# Pairing with a strand and covering a greasy patch: a minibinder on a restriction enzyme domain

The target is the N-terminal domain-containing R protein of a type I restriction enzyme, a family that cuts foreign DNA in bacteria. Nothing here was measured in a laboratory: the structures are predictions, and each effect was called from how a structure prediction model scored the interface.

Target: MQDLNFPAYDFRLKNSENKVWIFDEIRKKFVVLQPEEWVRQHAIKFLIHEKKYPKSHINVEKQLKVNKVVKRYDIVVFDVDGGIRVLVECKAPNIKINQKTFDQIAQYNMRLGAEYLMVTNGLDHYFCKMDYSEEKYHFLEQVPDFSR

Starting binder, a minibinder of 90 residues: DEIFTIRMNPGSEDGRAQSLAIEMIFVAFEVTERRERSGSGGDPELQALIARLRRLISELAEQMARSGFQDDDLRRLIRARSDLVDEFER

Computed backbone of the complex, before any changes:
Amino acid sequence: MQDLNFPAYDFRLKNSENKVWIFDEIRKKFVVLQPEEWVRQHAIKFLIHEKKYPKSHINVEKQLKVNKVVKRYDIVVFDVDGGIRVLVECKAPNIKINQKTFDQIAQYNMRLGAEYLMVTNGLDHYFCKMDYSEEKYHFLEQVPDFSR
Amino acid sequence: DEIFTIRMNPGSEDGRAQSLAIEMIFVAFEVTERRERSGSGGDPELQALIARLRRLISELAEQMARSGFQDDDLRRLIRARSDLVDEFER
Repeated sequence: MQDLNFPAYDFRLKNSENKVWIFDEIRKKFVVLQPEEWVRQHAIKFLIHEKKYPKSHINVEKQLKVNKVVKRYDIVVFDVDGGIRVLVECKAPNIKINQKTFDQIAQYNMRLGAEYLMVTNGLDHYFCKMDYSEEKYHFLEQVPDFSR
Repeated sequence: DEIFTIRMNPGSEDGRAQSLAIEMIFVAFEVTERRERSGSGGDPELQALIARLRRLISELAEQMARSGFQDDDLRRLIRARSDLVDEFER
């Protein structure tokens, strides 16, 4: 497996029940370590350590209702006013992110009103700013720090 | 339940062993989950996963020996997964 394109981080792991579990510092519990979870846990560390997002604003695998359908989202970061600052979609590293897939994710997330979108498979990272007035998005080199 | 810390160091010899360990963890999980669904032998995809897991275990052990990387928790995990493969191939 290819090393993820993230800074080095420490992770707490647990071997139990013929499974390895990884500690999620947001949910404060061990969860089964799978490829998408590995990417999700790296994205959480990235937001906290590289972008200075407060843990209290980060939600992991949060259920939100969109058009009366409940859907679970990988990472949702709320702003101080309760709006969604960043939505992060995580994929396992072997899943390629192409333009069609990105467009589908961005279009769906317009319904949530998030200011920024990050999509990652741990190897490639994509960032955009949503533009609701023109119903489109603009790619960024990086998601902004929380303190903006 | 034994809790341990892993730090990913991309591009190092220690990082190579740690990456192999993570892949071994993922493949072992798939083997366990698929075996529970199948309940018995005769599943070619399960047999391929088991063979892949055995190759990963061997490759990791060789990398640790070659690089001199020492990690008692990882050695115990390797042992546990080797025992698991031996059980499944009986």

The site poses two chemical problems side by side. The target strand from Tyr9 to Asn15 offers backbone groups that need hydrogen-bonding partners, and its side chains alternate between greasy and charged. Beside it lies a largely nonpolar surface formed by the target's Met1, Val20, Val32, Leu33, Pro35 and Trp38, bordered by the polar or charged Asn18, Lys19 and Gln34.

The starting binder answered with two main elements. Its first strand ran antiparallel to the target strand, with Glu2, Phe4 and Ile6 forming backbone hydrogen bonds to Asn15, Leu13 and Phe11. Its first helix laid Ile22, Ile25, Phe26 and Phe29 over the nonpolar surface, while Leu77 and Arg81 on the third helix reached Asn15. This design was the first reference; each mutant below was compared with the reference of its moment.

## Ile3Tyr + Phe4Ile + Thr32Glu

Binder Ile3, on the first strand, rested against the target's Lys14 and Phe30. Its neighbor Phe4 covered Leu13 and paired with that residue's backbone, and Thr32, far along the first helix, only grazed Asn18. The triple mutant was much less likely to bind, by the model, so the reference stayed as it was. Tyr3 kept both old neighbors and Ile4 kept the backbone pairing, but the side-chain packing on Leu13 was gone, and Glu32 found no lasting partner. Ile4 has no aromatic ring to spread over Leu13, which may have contributed, though the three mutations were not separated.

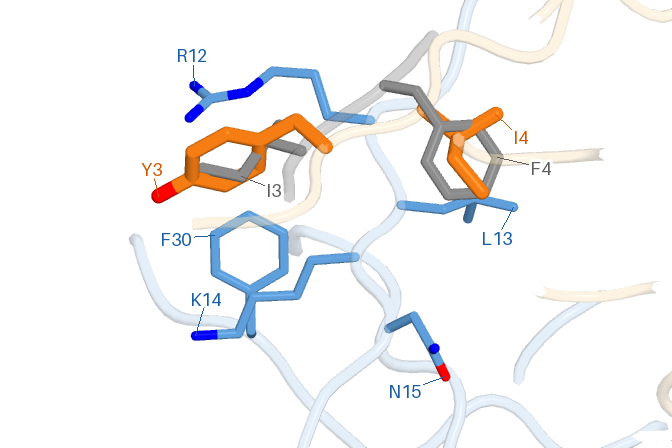
Ile3Tyr and Phe4Ile in close-up beside target residues Arg12, Leu13, Lys14, Asn15 and Phe30, with old side chains gray, new ones orange and the target's residues blue. These views use one predicted model apiece and draw its polar contacts as dashes; the discussion ignores those that don't recur across predictions.

## Ser19Asn

Ser19 sat near the start of the binder's first helix, hydrogen-bonded to the target's Asp3. Replacing it with asparagine was predicted to be advantageous, and the mutant became the new reference. Asn19 kept the bond to Asp3 and also lay against Met1. Nearby, Pro10 now met Ala8, and the backbone of Gly11 bonded to Asp3. The likely reason is size: asparagine remains polar enough for Asp3 but is large enough to reach Met1 as well.

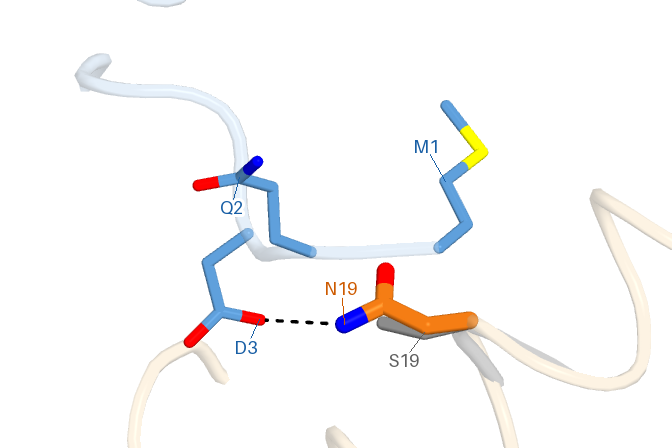
Ser19Asn in close-up, with target residues Met1, Gln2 and Asp3.

## Pro10Ala + Gly15Ser + Ala28Leu

Pro10, in the loop after the binder's strand, nestled against the target's Asp3 and Ala8. Gly15 and Ala28, both on the first helix, had no steady contact with the target. Together the mutations were predicted to be severely damaging, and the reference was kept. Ala10 merely brushed Ala8, and although Ser15 gained a hydrogen bond to Asp3, Gly11 lost its own. Leu28 came only marginally near Asn18 and Lys19. The smaller side chain at position 10 probably covered less of the target, but the share owed to each mutation is unknown.

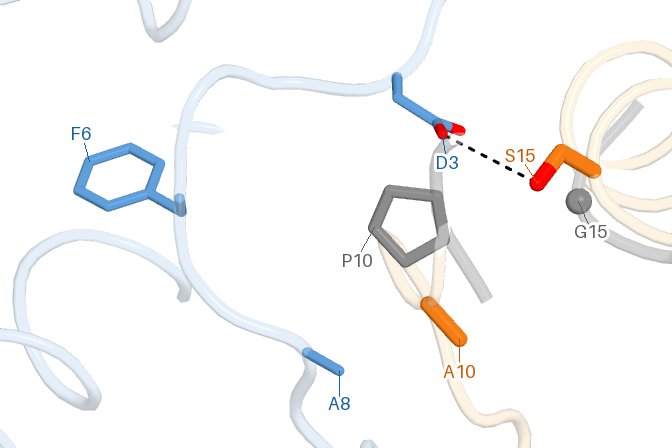
Pro10Ala and Gly15Ser in close-up, with target residues Asp3, Phe6 and Ala8.

## Phe4Ser + Phe29Tyr + Thr32Ile

Here Phe4 again gave up its place over the target's Leu13. Phe29, on the helix, had been lying across Lys19, Val32 and Gln34, and Thr32 still just touched Asn18. By the model, this mutant was less likely to bind than the reference, which therefore remained in place. Tyr29 held all its old neighbors and added a hydrogen bond to Gln34, and Ile32 packed against Asn18. Ser4, however, lost both the backbone pairing and the cover over Leu13, and Asp1 and Glu2 let go of the strand's far end. A small polar side chain is a poor match for leucine, a plausible part of the loss.

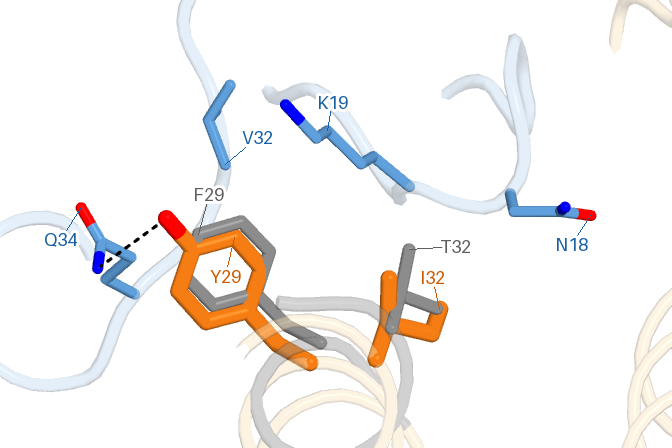
Phe29Tyr and Thr32Ile in close-up, with target residues Asn18, Lys19, Val32 and Gln34.

## Phe4Gln + Arg7His + Ile25Thr

This mutant altered the strand at Phe4 and at Arg7, which formed a salt bridge with the target's Asp10. It also altered Ile25, a helix residue buried against Val20 and Leu33. The combination was predicted to be damaging, and the reference did not change. The binder shifted on the target. Gln4 hardly met Leu13, His7 kept a hydrogen bond to Asp10, and Thr25 made only slight contact with Val20 and Leu33. Ile22 found new packing on Leu13 and Leu33, yet Glu2 lost its backbone pairing with Asn15. Placing polar groups at two greasy contacts may explain some of this, without showing which mattered most.

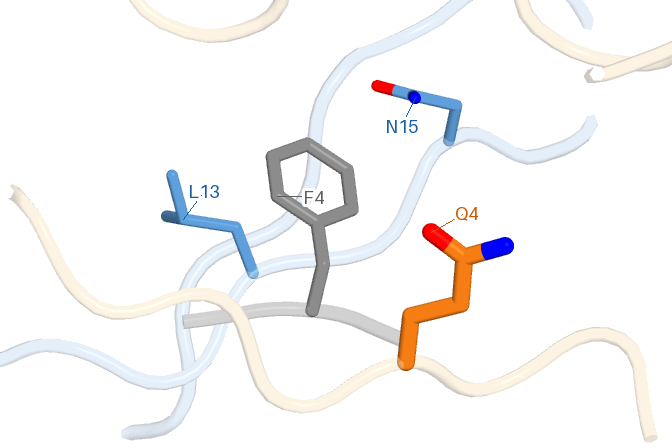
Phe4Gln in close-up, with target residues Leu13 and Asn15.

## Ile3Glu + Gln18Ala + Phe29Asn

Ile3 lay beside the target's Lys14 and Phe30, Gln18 on the first helix made no steady contact, and Phe29 covered Lys19, Val32 and Gln34. The model rated the triple mutant more likely to bind, and all three mutations were carried forward with Asn19 in a new reference. Glu3 kept its neighbors and formed a salt bridge with Arg12. Asn29 gave up Val32 and Gln34, but its side chain bonded to the backbone of Val20 and Leu33. The unchanged Thr32 now bonded to the backbone of Asn18. Opposite charge at Arg12 and polar groups for exposed backbone are reasonable explanations, though the trial cannot apportion the credit.

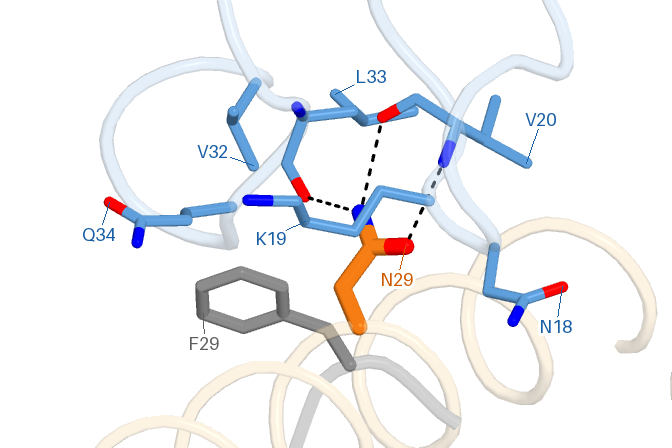
Phe29Asn in close-up, with target residues Asn18, Lys19, Val20, Val32, Leu33 and Gln34.

## Glu33Gln

Glu33, on the outer part of the first helix, lightly touched the target's Lys19, Val32 and Gln34. Neutralizing it was predicted to be damaging, so the reference held. Gln33 skimmed Asn18 instead. Farther up the helix, Ile22 left Met1 and Trp38 for Leu13, and Glu23 lost its bond to the backbone of Met1. Glutamine is as long as glutamate but uncharged, so a weaker attraction to Lys19 may have played a part; the distant changes are not explained by the contacts at this position.

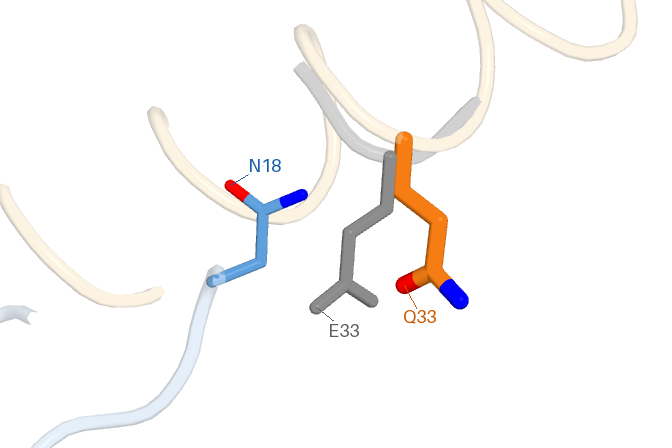
Glu33Gln in close-up with target residue Asn18, the earlier binder laid onto the new pose.

## Glu33Asp

The same glutamate, with its light contacts to Lys19, Val32 and Gln34, was next shortened with its charge intact. This mutant, too, was less likely to bind, by the model, and was not carried forward. Asp33 made a hydrogen bond to the target's Asn18, but Ile22 again left Met1 and Trp38, and Glu23 again lost Met1. Aspartate is the shorter acid, which perhaps limited its reach toward Lys19. Charge alone did not preserve the reference's predicted standing.

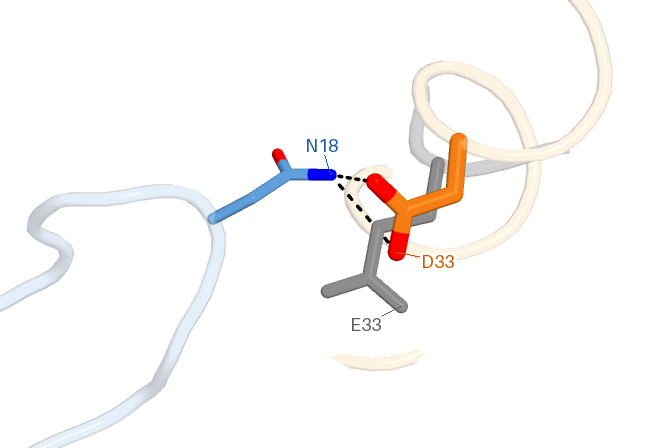
Glu33Asp in close-up with target residue Asn18, the earlier binder laid onto the new pose.

## Phe4Met

This single mutation tested Phe4 alone, where it paired with the backbone of the target's Leu13 and covered its side chain. It was predicted to be severely damaging, and the reference stood. Yet Met4 preserved both local interactions. The visible losses lay on the helix, where Ile22 parted from Met1 and Trp38 and Glu23 from the backbone of Met1. Methionine is greasy but not aromatic, a difference that may matter here; the contacts at Leu13 do not by themselves account for so large a drop.

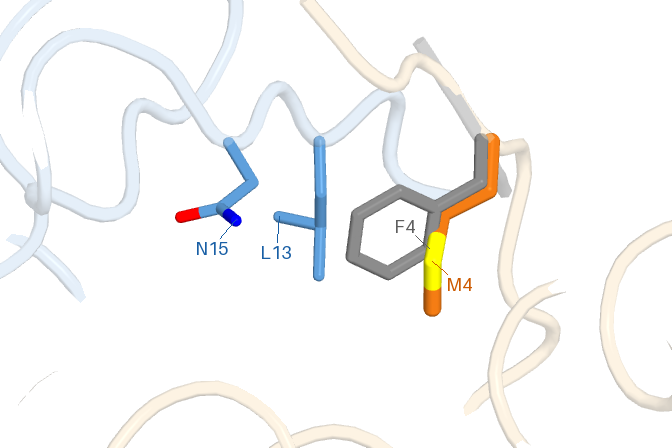
Phe4Met in close-up, with target residues Leu13 and Asn15.

## Phe26Leu

Phe26, in the middle of the first helix, spanned the target's Met1, Leu33, Gln34, Pro35 and Trp38. Trimming it to leucine made binding much less likely, by the model, and the reference was retained. Leu26 packed on Val20 instead, Ile22 lost Trp38, and Ile25 lost Leu33. At the other end of the interface, Asp1 gained a salt bridge with Lys14, which evidently did not compensate. Leucine lacks the broad aromatic face that had covered this patch, the probable source of the trouble.

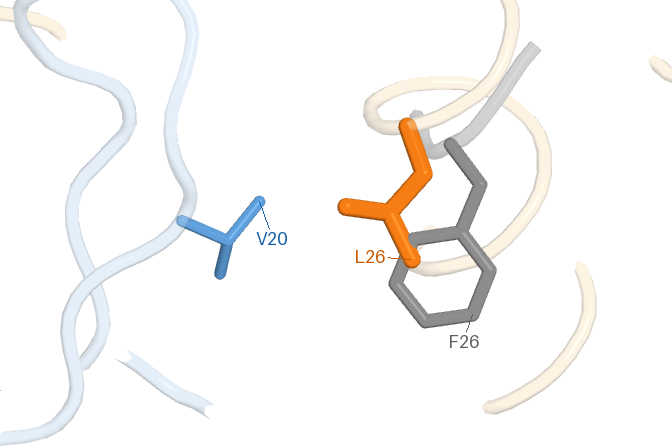
Phe26Leu in close-up with target residue Val20, the earlier binder laid onto the new pose.

## Asp1Ser + Thr5Glu + Met8Leu

Asp1, at the binder's start, met the target's Lys14 and hydrogen-bonded to Ser16. Thr5 packed on Asp10, and Met8, closing the strand, paired with the backbone of Tyr9 while lying on Phe11 and Trp38. The combined change was predicted to be severely damaging, leaving the reference in force. Ser1 lost its partners. Glu5 formed a salt bridge with Arg12, but Leu8 now paired with Phe11 rather than Tyr9, a sign that the strands had slipped. Repulsion between Glu5 and Asp10 in the old alignment could have favored that slip, although the mutations were not isolated.

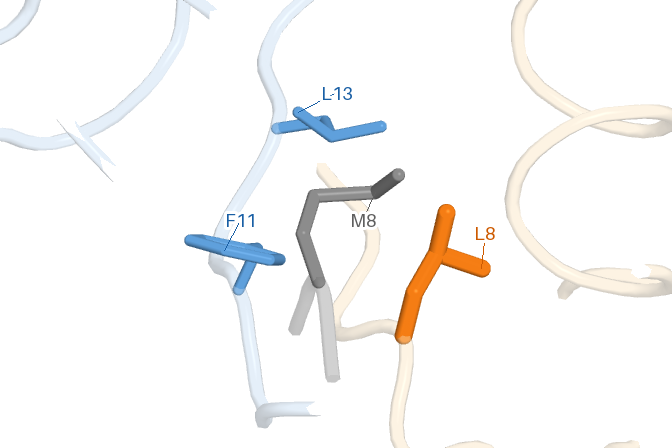
Met8Leu in close-up with target residues Phe11 and Leu13, the earlier binder laid onto the new pose.

## Phe26Val

Phe26 was mutated again, this time to the still smaller valine, from the same broad contact with Met1, Leu33, Gln34, Pro35 and Trp38. The model called the mutant less likely to bind, and the reference was unchanged. Val26 just grazed the target's Val20, while Ile22 withdrew from Met1 and Trp38 and Glu23 lost its bond to Met1. As with leucine, the missing aromatic surface is the simplest explanation.

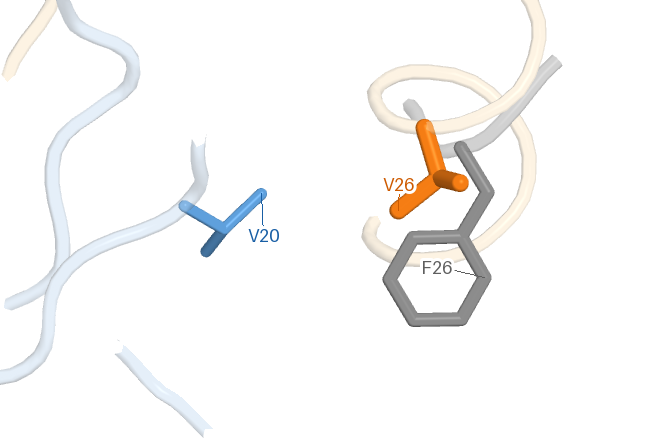
Phe26Val in close-up with target residue Val20, the earlier binder laid onto the new pose.

## Met8Leu + Gly11Asn + Arg81Phe

Met8 held the backbone of the target's Tyr9 and packed on Phe11 and Trp38. Gly11, in the following loop, skirted Asp3, and Arg81 on the third helix bonded to Asn15 and lay along Asn18. The mutant was predicted to be damaging and was set aside. Leu8 kept Trp38 but lost Phe11 and the pairing with Tyr9, Asn11 had no steady contact, and Phe81 turned to Val20. Phenylalanine cannot replace arginine's hydrogen bond to Asn15, one likely cost among several possible ones.

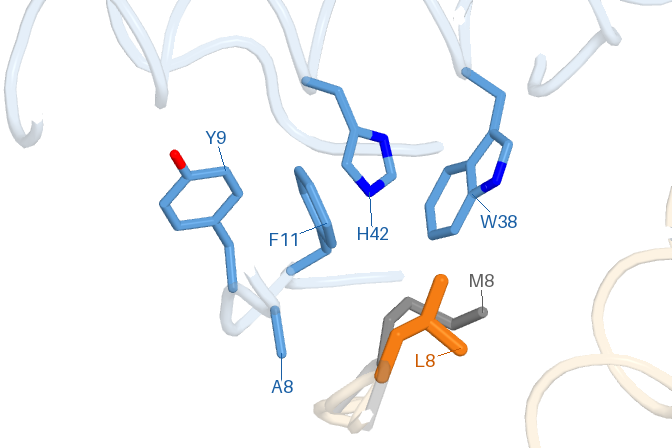
Met8Leu in close-up, with target residues Ala8, Tyr9, Phe11, Trp38 and His42.

## Glu3Pro

Glu3 bridged to the target's Arg12 and rested on Lys14 and Phe30. Proline in its place was predicted to be tolerated, with essentially no change, and the reference kept Glu3. Pro3 touched only Phe30, so the salt bridge with Arg12 was lost. Elsewhere, Glu33 formed one with Lys19, which may have offset the loss.

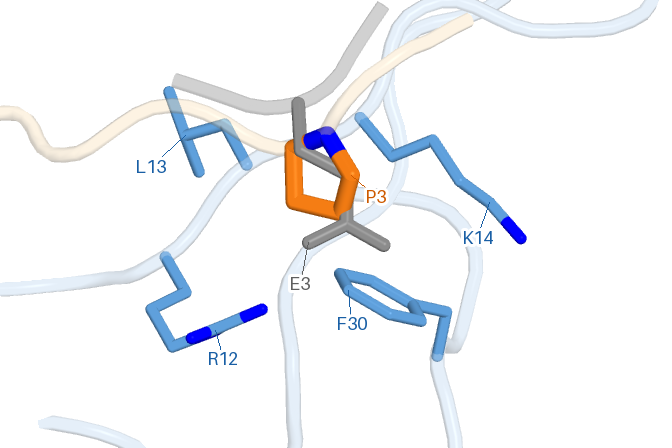
Glu3Pro in close-up, with target residues Arg12, Leu13, Lys14 and Phe30.

## Thr5Glu + Met8Leu + Leu84Asn

Thr5 again left its place beside the target's Asp10, and Met8 its place at Tyr9, Phe11 and Trp38. Leu84, on the third helix, had no steady target contact. By the model, this mutant was much less likely to bind, and it was not adopted. The binder shifted, with Leu8 once more pairing with Phe11 instead of Tyr9. Glu5 packed on Lys14, while Arg7 lost Asp10 and ended up near Arg12. Two positive charges placed close together are unfavorable, a probable penalty of the new alignment.

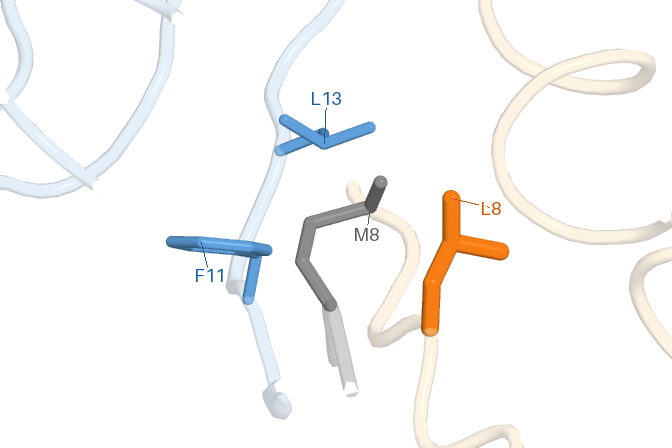
Met8Leu in close-up with target residues Phe11 and Leu13, the earlier binder laid onto the new pose.

## Asp1Arg + Met8Val + Gly11Arg

Asp1 touched the target's Lys14 and bonded to Ser16, Met8 paired with Tyr9 over Phe11 and Trp38, and Gly11 lay near Asp3. Together these mutations were predicted to be severely damaging, and the reference persisted. Val8 retained every main contact of Met8. Arg1 only skimmed Asn15 and Ser16, and Arg11 came slightly near Asn5. On the helix, Glu23 lost Met1 and Ile25 lost Leu33. Arginine at position 1 brings positive charge toward Lys14, a likely but unisolated contributor.

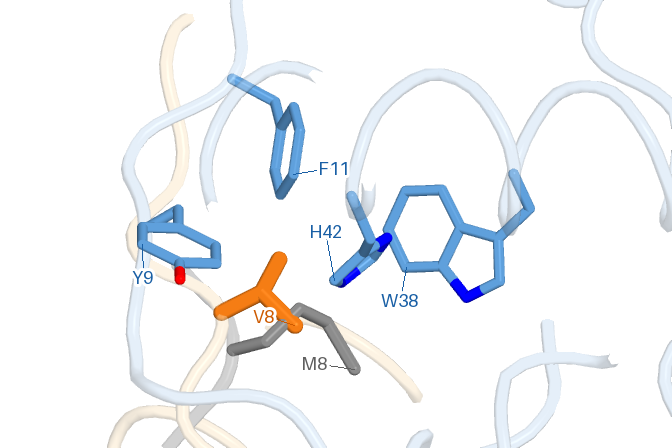
Met8Val in close-up, with target residues Tyr9, Phe11, Trp38 and His42.

## Glu23Arg

Glu23, on the first helix, packed on the target's Met1 and hydrogen-bonded to its backbone. Reversing its charge left the mutant less likely to bind, by the model, and the reference stayed. Arg23 scarcely met Met1. Ile22 lost Met1 and Trp38, and Ile25 lost Val20, while Asp1 gained a salt bridge with Lys14. The loss of glutamate's hydrogen bond probably weakened this corner.

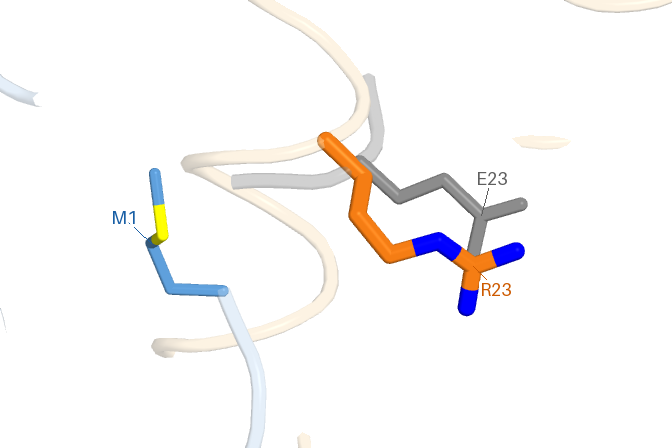
Glu23Arg in close-up with target residue Met1, the earlier binder laid onto the new pose.

## Ile25Thr

Ile25 filled the space between the target's Val20 and Leu33. On its own, the change to threonine was predicted to be severely damaging, and it was not carried forward. Thr25 still packed on Val20 and reached Asn15, but it lost Leu33. Ile22 moved from Met1 to Leu13, and Glu23 lost its bond to Met1. Threonine is more polar and offers less greasy surface, which fits the loss at Leu33.

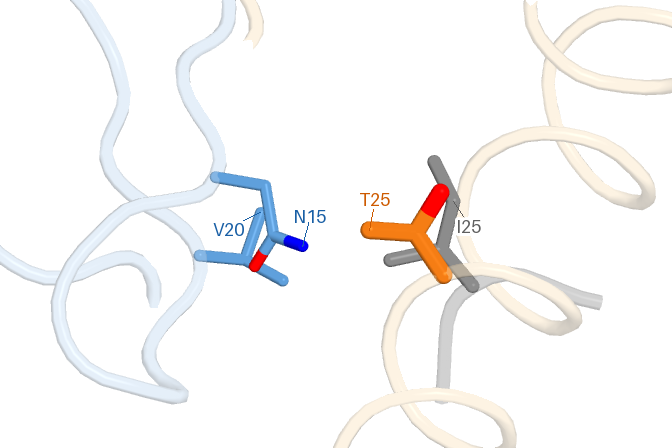
Ile25Thr in close-up with target residues Asn15 and Val20, the earlier binder laid onto the new pose.

## The best design

The overall best was the reference carrying Ile3Glu, Gln18Ala, Ser19Asn and Phe29Asn. By the model, it was much more likely to bind than the starting binder.

Final binder: DEEFTIRMNPGSEDGRAANLAIEMIFVANEVTERRERSGSGGDPELQALIARLRRLISELAEQMARSGFQDDDLRRLIRARSDLVDEFER

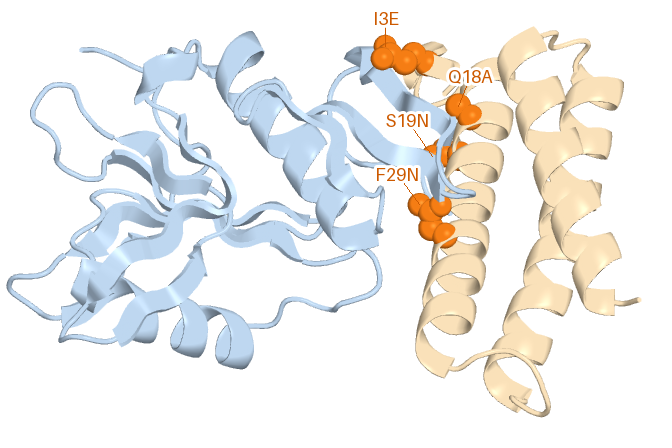
The whole final complex, with the target pale blue, the binder pale orange and the side chains that differ from the start shown as orange spheres.

## What this target wants from a binder

The predictions favor a binder strand that pairs with the target's Tyr9 to Asn15 in the original alignment. Phe4 is best left aromatic: even methionine, tested alone, was strongly disfavored. Thr5 and Met8 also deserve caution. Glutamate at 5 together with leucine at 8 twice accompanied a slipped strand, though neither was tested alone. Position 3 is more forgiving, since glutamate and proline were rated alike. An acid at position 1 suits Lys14, but its replacements were tried only in combinations.

On the first helix, the predictions favor Phe26 as a broad aromatic cover for Met1, Leu33, Pro35 and Trp38, and Ile25 as a greasy contact for Val20 and Leu33. Glu23 should keep its hydrogen bond to Met1, and Glu33 seems to need both its charge and its length near Lys19. Asn19 is the clearest gain, because it was tested alone. Asn29 is promising for its bonds to exposed backbone, but it arrived with other mutations. What to avoid is smaller or more polar side chains over the nonpolar patch, and positive charge at position 23.